# Recognition of a cupin domain by a minibinder

The starting design is a 64-residue minibinder that lays its β-sheet against a cupin type-2 domain-containing protein.

Target sequence: MNEQNINPGIFGLGNPNNAYSQYFSGRSWLKMLTVERLVTANVTFEAGCRNNWHVHHKGGQILLVTAGRGWYQAYGEPPRSLKPGDVVNIPPEVKHWHGAAKDSSFAHIAIEVPAEGSSNEWLEPVSDEDYAKL

Starting binder: MKKKLGNMIIEEGPEGEIYSIIISTYKNDDGEEMVDVVFYDKDLEQVDHKKMTKEEYEKEYLED

The two are predicted to dock like this:
Amino acid sequence: MNEQNINPGIFGLGNPNNAYSQYFSGRSWLKMLTVERLVTANVTFEAGCRNNWHVHHKGGQILLVTAGRGWYQAYGEPPRSLKPGDVVNIPPEVKHWHGAAKDSSFAHIAIEVPAEGSSNEWLEPVSDEDYAKL
Amino acid sequence: MKKKLGNMIIEEGPEGEIYSIIISTYKNDDGEEMVDVVFYDKDLEQVDHKKMTKEEYEKEYLED
């Protein structure tokens, strides 16, 4: 595994993602970009870092990949590799995870789709064993 | 005045707007519904991080 420089893309690294760290394996950073109409943040993952399986209830999330390489996987489907320019439209009620490739940092803009009563449900980690098979 | 946008509340405080965002909902060992909440100031800097019951959150931040 070759761990490279952390590349947050043009929107900046922000601060260590301490509030979410309990739902991630590895180190990540979060920079809130705007919140007033659409909560929008830049999220940066070190190589190997990924979030747990989780579900966005009611609202969903959109990812705009801006730097590095990563993975997205909906439960029961094969993983999809991600690169800058890719867009992932994550529907509500779909169990999924995303994160960095094992040998690259990964950065994306996250847009939370607002909906009344929306919530996030964090589930099990993506195990080292499963992640190694990517 | 309080405004709600999905899982976020915007509240006007004495030093400017405070944004609270629910980053997780879950049940604790006693079966109570909980929220994990992060608070940001007007400059979008994190100023607090709390876990509380959903009932406490609604009473504190959604009522009035």
């Amino acid at each position: 595994m070759n761990e490279q420089n952390i590349n947050p893309g043009i929107f900046g690294l922000g601060n260590p993602n301490n509030a979410y760290s309990q739902y991630f394996s590895g180190r990540s950073w979060l920079k809130m970009l705007t919140v007033e109409r659409l909560v929008t943040a830049n999220v940066t993952f070190e190589a190997g870092c990924r979030n747990n399986w989780h579900v966005h209830h009611k609202g969903g999330q959109i990812l705009l990949v801006t730097a590095g390489r990563g993975w997205y996987q909906a439960y029961g489907e094969p993983p999809r590799s991600l690169k800058p320019g890719d867009v992932v439209n994550i529907p509500p009620e779909v169990k999924h995870w995303h994160g960095a490739a094992k040998d690259s940092s990964f950065a994306h803009i996250a847009i939370e789709v607002p909906a009344e009563g929306s919530s996030n449900e964090w589930l099990e980690p993506v195990s080292d064993e499963d992640y190694a098979k990517l | 005045m309080k405004k709600k946008l999905g899982n976020m509340i915007i509240e006007e405080g004495p030093e400017g707007e405070i944004y609270s965002i629910i980053i997780s909902t879950y049940k604790n060992d006693d079966g109570e519904e909980m929220v994990d909440v992060v608070f940001y100031d007007k400059d979008l800097e994190q100023v607090d991080h709390k876990k509380m019951t959903k009932e406490e959150y609604e009473k504190e931040y959604l009522e009035d």

Strand 3 of the binder runs through the middle of the interface. Its Ile23 and Thr25 make backbone hydrogen bonds to target Trp122 and Asn120, respectively, while Ser24, between them, meets target Tyr23. On one side, binder Met8, Tyr19, Ile21, Tyr40 and Leu44 cover a hydrophobic patch formed by target Met32, Leu33, Val35 and Val39. On the other, binder Asp36 and Lys51 hydrogen-bond to target Gln22.

All structures and outcomes here are computed, with each candidate judged by its predicted interface and none by experiment. Mutations always refer to the binder and are made on the running best, which at first is the starting design.

## I23M/Y40W

With I23M/Y40W, predicted affinity falls sharply. In the running best, Ile23 rests against target Ala19 and Tyr20, and Tyr40 on strand 4 lies against target Met32. The candidate cannot be placed reliably, so its contacts are unknown. Methionine gives up the β-branching that suits a strand, and tryptophan needs more room than tyrosine; either could be responsible.

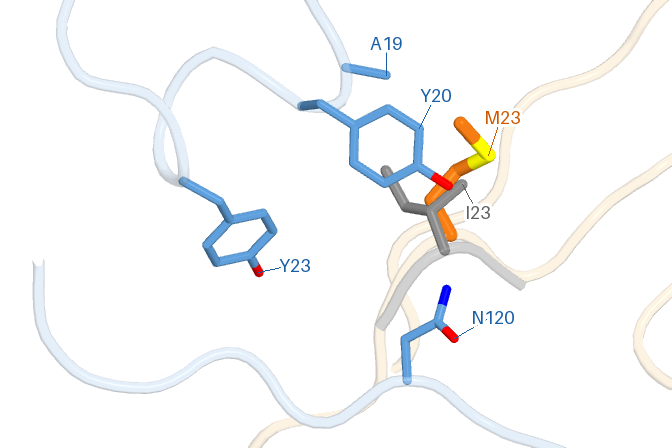
I23M is shown near target Ala19, Tyr20, Tyr23 and Asn120, with the old side chain gray, the new one orange and target residues blue. Dashes in these pictures mark polar contacts in a single prediction; a bond that most other predictions lack is treated as absent in the text.

## Y19F/S24M/D36Q/Y40Q

The candidate Y19F/S24M/D36Q/Y40Q ranks far worse. It alters both binder residues that hydrogen-bond to target Tyr23, Ser24 and Asp36, along with the two tyrosines covering target Val35 and Met32. No dependable binding geometry emerges. Since the polar and hydrophobic sides change together, the loss cannot be assigned to one mutation.

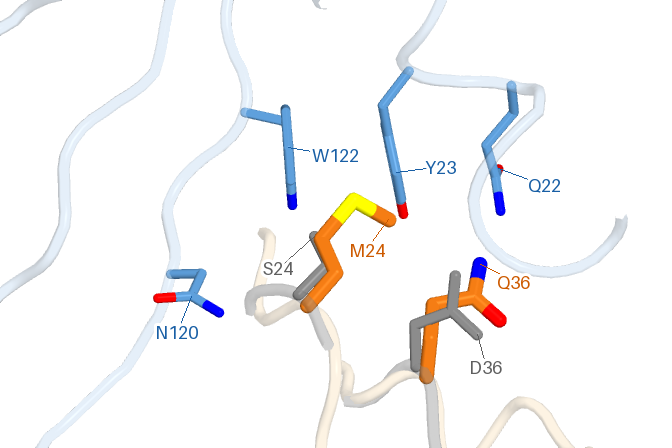
S24M and D36Q are overlaid on the earlier pose beside target Gln22, Tyr23, Asn120 and Trp122.

## M8G/I10A/I21V/S24T

The predicted effect of M8G/I10A/I21V/S24T is negative. Three side chains shrink, including Met8 and Ile21, which both lean on target Val39, while threonine adds a branch next to target Tyr23. Lost hydrophobic cover, a flexible glycine in strand 2 and crowding at position 24 are all plausible causes, but the new pose is too uncertain to distinguish them.

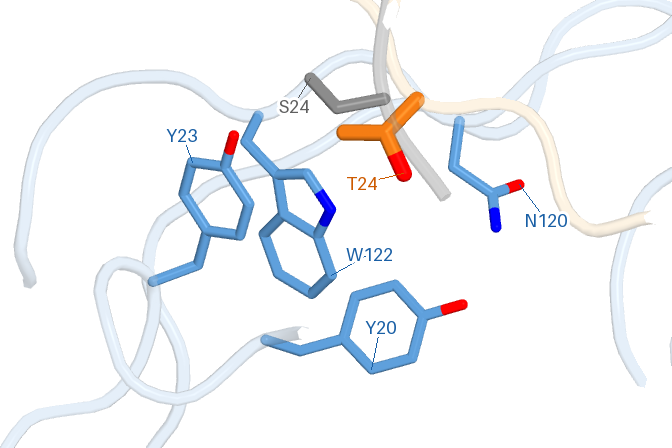
S24T appears with target Tyr20, Tyr23, Asn120 and Trp122.

## I21A/S24E

The modelled interface deteriorates greatly with I21A/S24E. Alanine removes most of the side chain that reaches target Val39, and glutamate puts a long, charged group where a small serine meets target Tyr23. Both changes could be costly, although the model again settles on no clear arrangement to inspect.

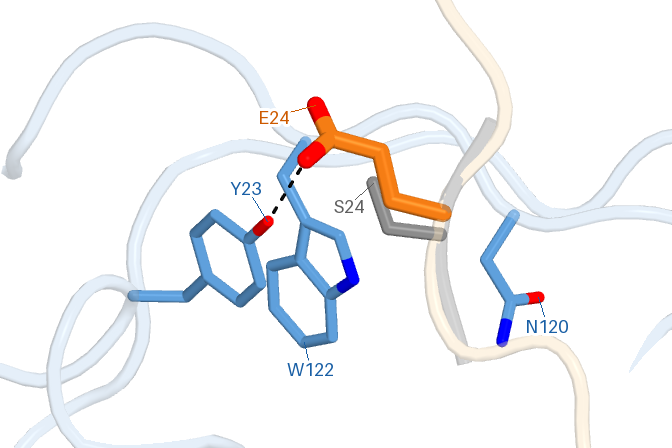
S24E is drawn beside target Tyr23, Asn120 and Trp122.

## Y19F/Y40M

Y19F/Y40M ranks worse than the running best. Phe19 keeps the contact with target Val35, whereas Met40 only brushes target Met32 and Val35. Binder Leu5 also shifts, leaving target Pro114 and meeting Glu36. The looser packing at position 40 suggests that a flexible chain covers Met32 less well than the tyrosine does, though a cost from Y19F is not excluded.

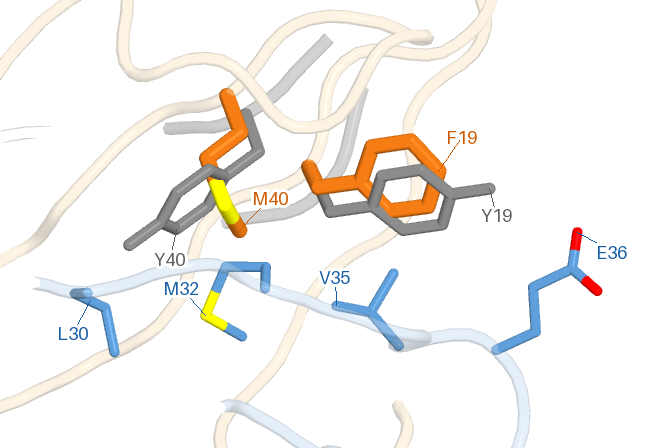
Y19F and Y40M are shown with target Leu30, Met32, Val35 and Glu36.

## D36F/H49E

Predicted affinity is essentially unchanged by D36F/H49E, and the pair is not carried forward. Phe36 gives up the aspartate's hydrogen bonds to target Gln22 and Tyr23 for glancing contacts, and Glu49 scarcely reaches target Ala19, on which His49 rests. The bond from binder Lys51 to Gln22 disappears too. This polar network may contribute little, perhaps because water satisfies the same groups, although the two mutations could also offset each other.

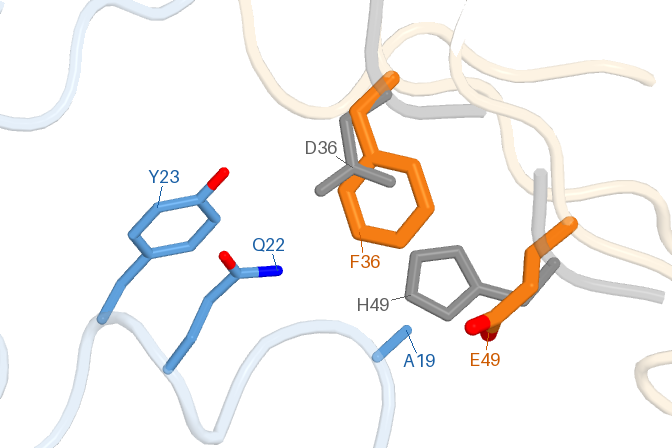
D36F and H49E appear near target Ala19, Gln22 and Tyr23.

## I23M/D36V

I23M/D36V has a strongly negative predicted effect. The original residues contact target Ala19, Tyr20, Gln22 and Tyr23, but their replacements cannot be located with confidence. Both candidates containing Met23 fare badly, and the preceding one tolerates losing Asp36. That points toward a need for isoleucine at position 23, without isolating it.

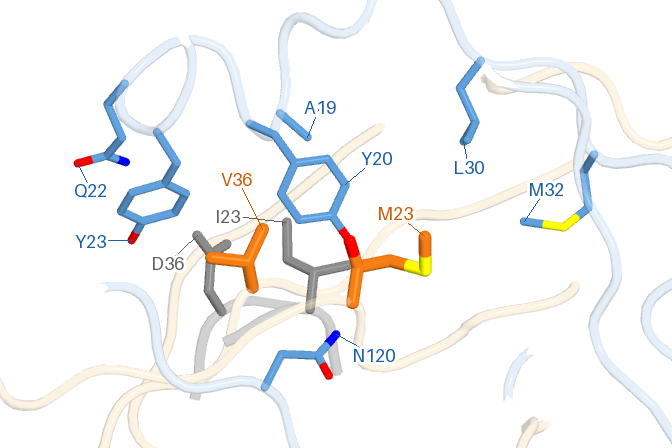
I23M and D36V are shown among target residues including Ala19, Tyr20, Gln22 and Tyr23.

## L5I/L62E

With L5I/L62E, the modelled interface improves, and this candidate becomes the running best. On strand 1, Ile5 retains the leucine's contact with target Pro114 but not that with Arg37. Two hydrogen bonds appear elsewhere, from the backbone of binder Asn7 to target Ser118 and from binder Thr25 to the backbone of target Asn120.

Position 62, in the helix, has no persistent target contact before or after. The gain may come from better seating of the sheet along the target strand, to which either mutation could contribute.

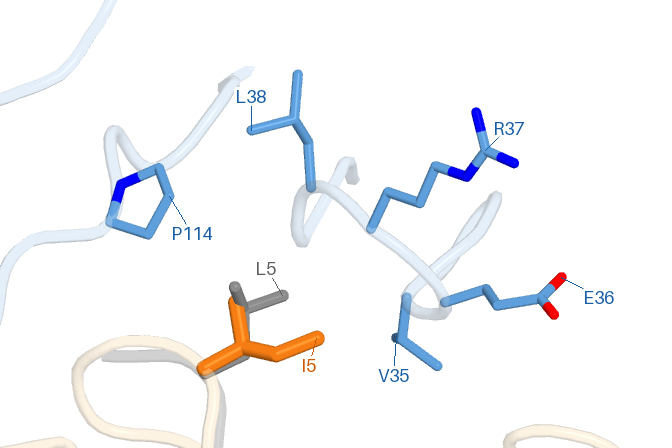
L5I is drawn with target Val35, Glu36, Arg37, Leu38 and Pro114.

## G6Y/N7G/I10R/S24N

Predicted affinity falls with G6Y/N7G/I10R/S24N. Several new contacts look attractive: Tyr6 lies against target Arg37 and Pro114, Arg10 forms a salt bridge with target Glu36, and Asn24 keeps the bond to target Tyr23 while adding one to the Trp122 backbone.

However, Gly7 loses the bond to target Ser118, binder Met8 and Ile21 both leave target Val39, and binder Thr25 leaves target Ser119. The added contacts apparently do not repay the disturbed packing.

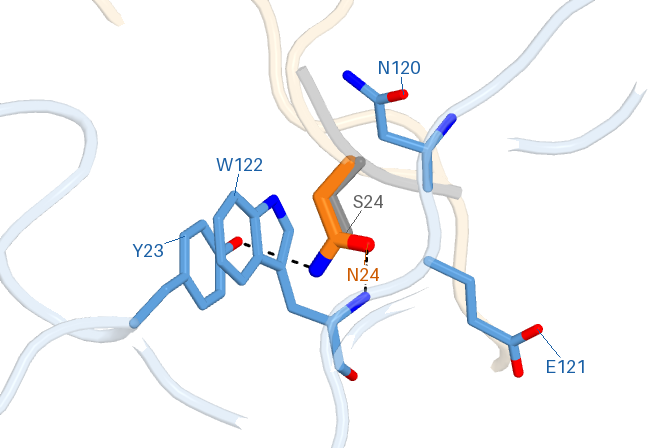
S24N appears beside target Tyr23, Asn120, Glu121 and Trp122.

## I5D/Y40N

The candidate I5D/Y40N ranks far worse. Asp5 and Asn40 only graze target Pro114 and Met32, against which their predecessors pack. The two hydrogen bonds gained with L5I/L62E vanish, as does the contact of binder Ile21 with target Val39. Short polar side chains are probably poor partners for these nonpolar surfaces, since they must shed water while offering little cover.

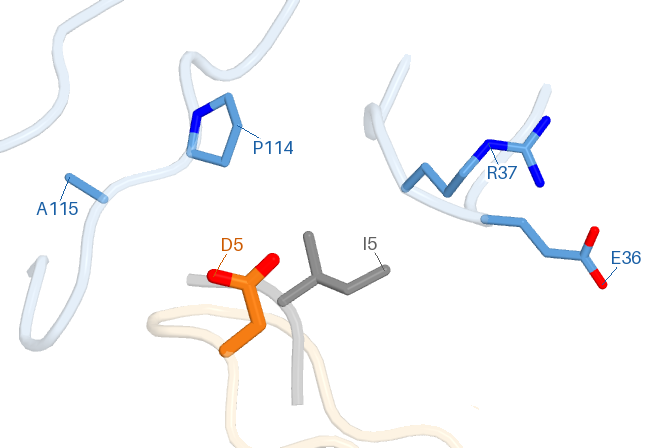
I5D is shown near target Glu36, Arg37, Pro114 and Ala115.

## Y19F/S24G

Under Y19F/S24G, the modelled interface deteriorates severely. Phe19 still rests on target Val35, but Gly24 loses the serine's hydrogen bond and close packing with target Tyr23, and binder Thr25 slips off target Ser119. Glycine may leave a gap and loosen the central strand. Y19F is present in three unfavorable candidates, however, so the missing tyrosine hydroxyl may also matter.

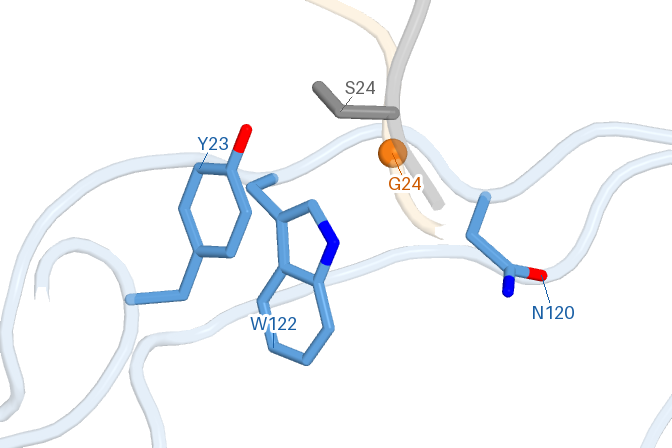
S24G is drawn with target Tyr23, Asn120 and Trp122.

## E11M/S24A

Predicted affinity rises with E11M/S24A, and both mutations join the running best. Ala24 sits against target Tyr23 without the serine's hydrogen bond, and the backbone bond from binder Asn7 to target Ser118 is also lost. Neither bond, then, appears essential.

A methyl group may be enough to meet the aromatic ring while keeping the strand firmer than glycine would. Position 11 makes no lasting target contact with either residue, but removing its charge could contribute indirectly.

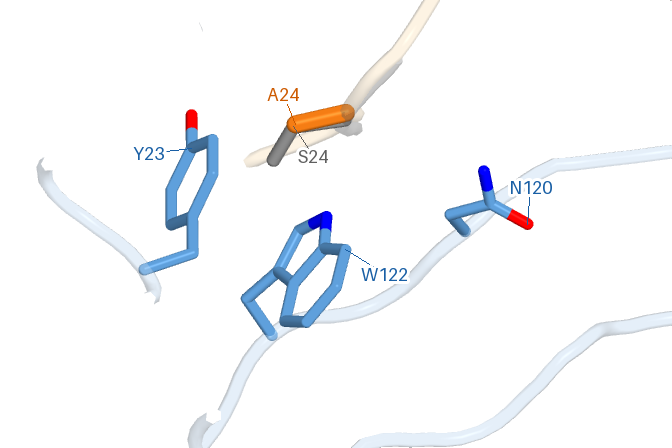
S24A is shown next to target Tyr23, Asn120 and Trp122.

## G6V/L44G

The predicted effect of G6V/L44G is negative. In the running best, Leu44 reaches from a loop to target Met32, Leu33 and Val35; glycine keeps only a faint touch on Met32. Val6 gains packing with target Pro114 and Ala115, and binder Asn7 bonds to target Ser118, but binder Ile5 and Met8 lose their hydrophobic contacts. Again, gains around position 6 seem not to compensate for uncovering the hydrophobic patch.

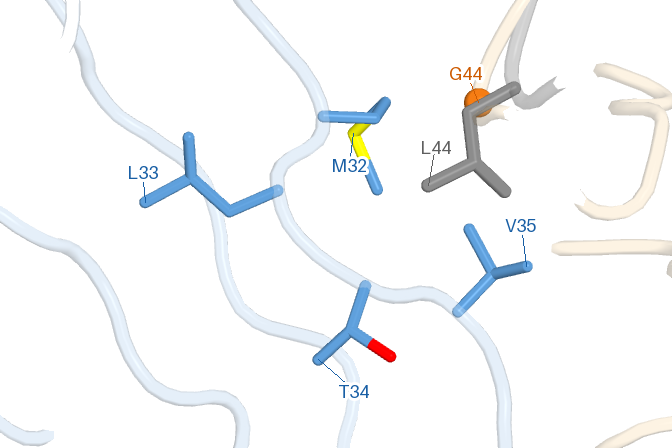
L44G appears with target Met32, Leu33, Thr34 and Val35.

## I21A/E45K

I21A/E45K brings a large fall in predicted affinity. Ala21 no longer reaches target Val39, and Lys45 lacks the glutamate's hydrogen bond to target Asn15. Binder Ile5 and Leu44 also withdraw from target Pro114 and Leu33, respectively. Every candidate that shortens Ile21 ranks lower, which suggests that its bulk is needed, though each carries other mutations as well.

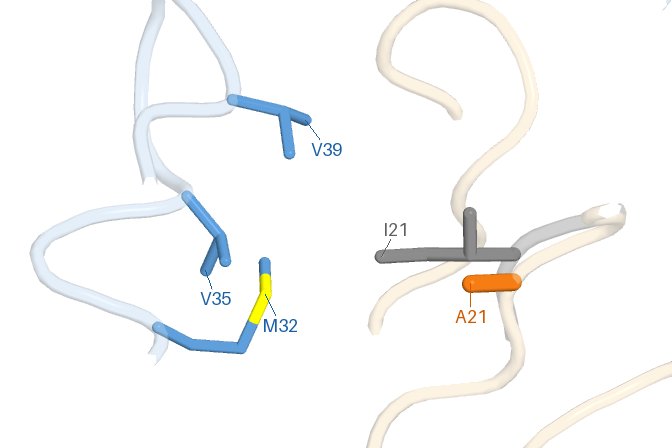
I21A is drawn near target Met32, Val35 and Val39.

## Y40F/H49L

Y40F/H49L ranks far worse. Phe40 still lies against target Met32, and Leu49 takes over the histidine's contact with target Ala19, so the contacts do not explain the result. Both mutations remove polar groups from strand 4, and preserving the packing partners is evidently no guarantee of preserving predicted affinity.

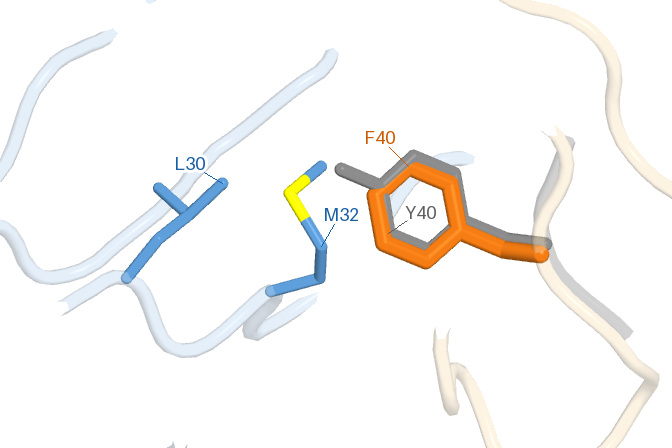
Y40F is shown beside target Leu30 and Met32.

## M8I/L44F

The modelled interface deteriorates markedly with M8I/L44F. Ile8 keeps the methionine's contacts with target Val35 and Val39, and Phe44 adds target Thr34 to the leucine's partners. The one evident loss, between binder Ile5 and target Pro114, hardly accounts for so large a change. The stiffer side chains may fit the patch less comfortably even while touching more of it.

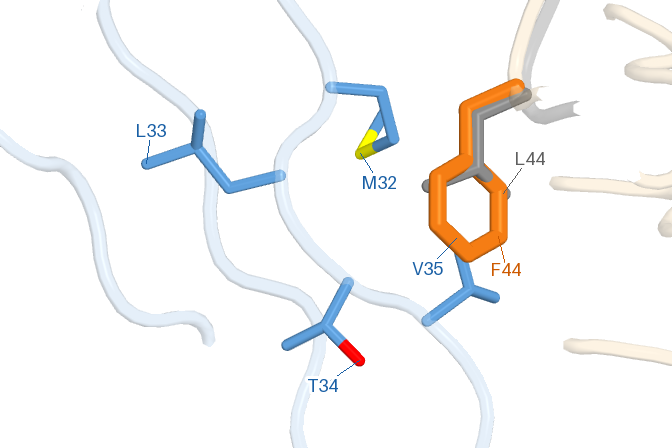
L44F is drawn with target Met32, Leu33, Thr34 and Val35.

## M8A/I10T/I22T/D29K

The candidate M8A/I10T/I22T/D29K ranks better and becomes the running best. Ala8 only skims target Val35 and Val39, but binder Ile21 now packs against Met32 and Val35 as well as Val39, and binder Ile5 gains target Arg37. In exchange, binder Leu44 loses Val35 and Thr25 loses target Ser119.

Thr10 and Thr22 remain in marginal contact with target Glu36 and Asn120, and position 29 still has no stable partner. A smaller residue 8 may let the patch settle onto Ile21, although the four mutations cannot be credited separately.

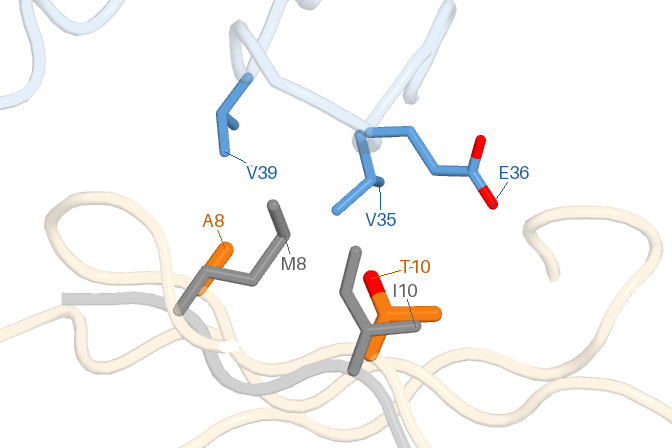
M8A and I10T appear near target Val35, Glu36 and Val39.

## A24L/V38I

With A24L/V38I, predicted affinity falls steeply. In the running best, Ala24 fits against target Tyr23 and Val38 lightly touches target Ala19. Enlarging both leaves no trustworthy pose. Crowding at position 24 would agree with the other large residues tried there, but Ile38 may share the responsibility.

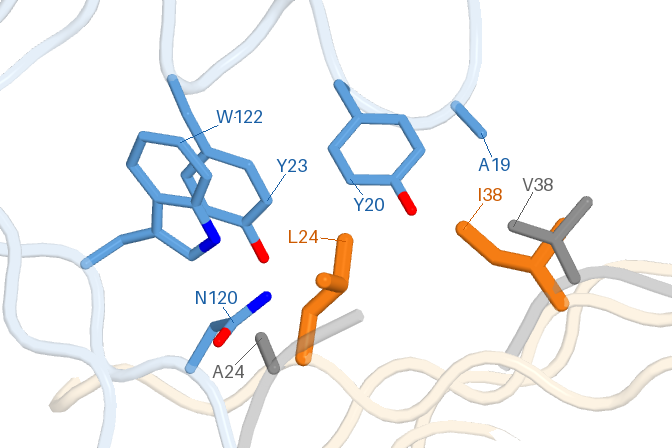
A24L and V38I are shown with target Ala19, Tyr20, Tyr23, Asn120 and Trp122.

## The final design

The best design overall carries L5I/M8A/I10T/E11M/I22T/S24A/D29K/L62E. It ranks far better than the starting design, and its interface is predicted with confidence.

Final binder: MKKKIGNAITMEGPEGEIYSITIATYKNKDGEEMVDVVFYDKDLEQVDHKKMTKEEYEKEYEED

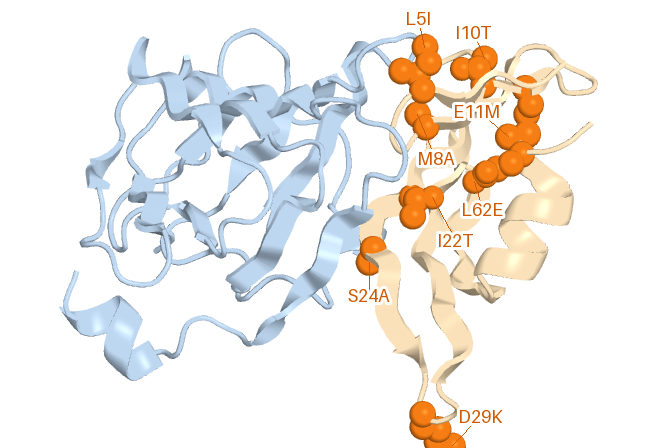
The final complex is shown with the target pale blue, the binder pale orange and the side chains that differ from the start as orange spheres.

## What this target wants from a binder

The predictions favor a central strand that makes backbone hydrogen bonds to target Trp122 and Asn120 through binder positions 23 and 25. Along it, they favor isoleucine at 23 against target Ala19 and Tyr20, and a small side chain at 24 against target Tyr23. Alanine or serine serves there, whereas every candidate with glycine or a larger residue ranks lower.

For the target's Met32, Leu33, Val35 and Val39 patch, the preferred cover is binder Ile21, surrounded by Tyr19, Tyr40 and Leu44, and position 8 can be as small as alanine. An aliphatic residue at binder position 5 suits target Pro114. Binder Asp36, Glu45 and Lys51 supply hydrogen bonds, although those to target Gln22 appear dispensable.

Because the mutations come in groups, these preferences are inferences. Within that limit, the predictions argue against shortening Ile21, replacing Ile23 or either tyrosine, placing a charge at position 5, stripping or enlarging Leu44, and adding peripheral polar contacts at the expense of the hydrophobic fit.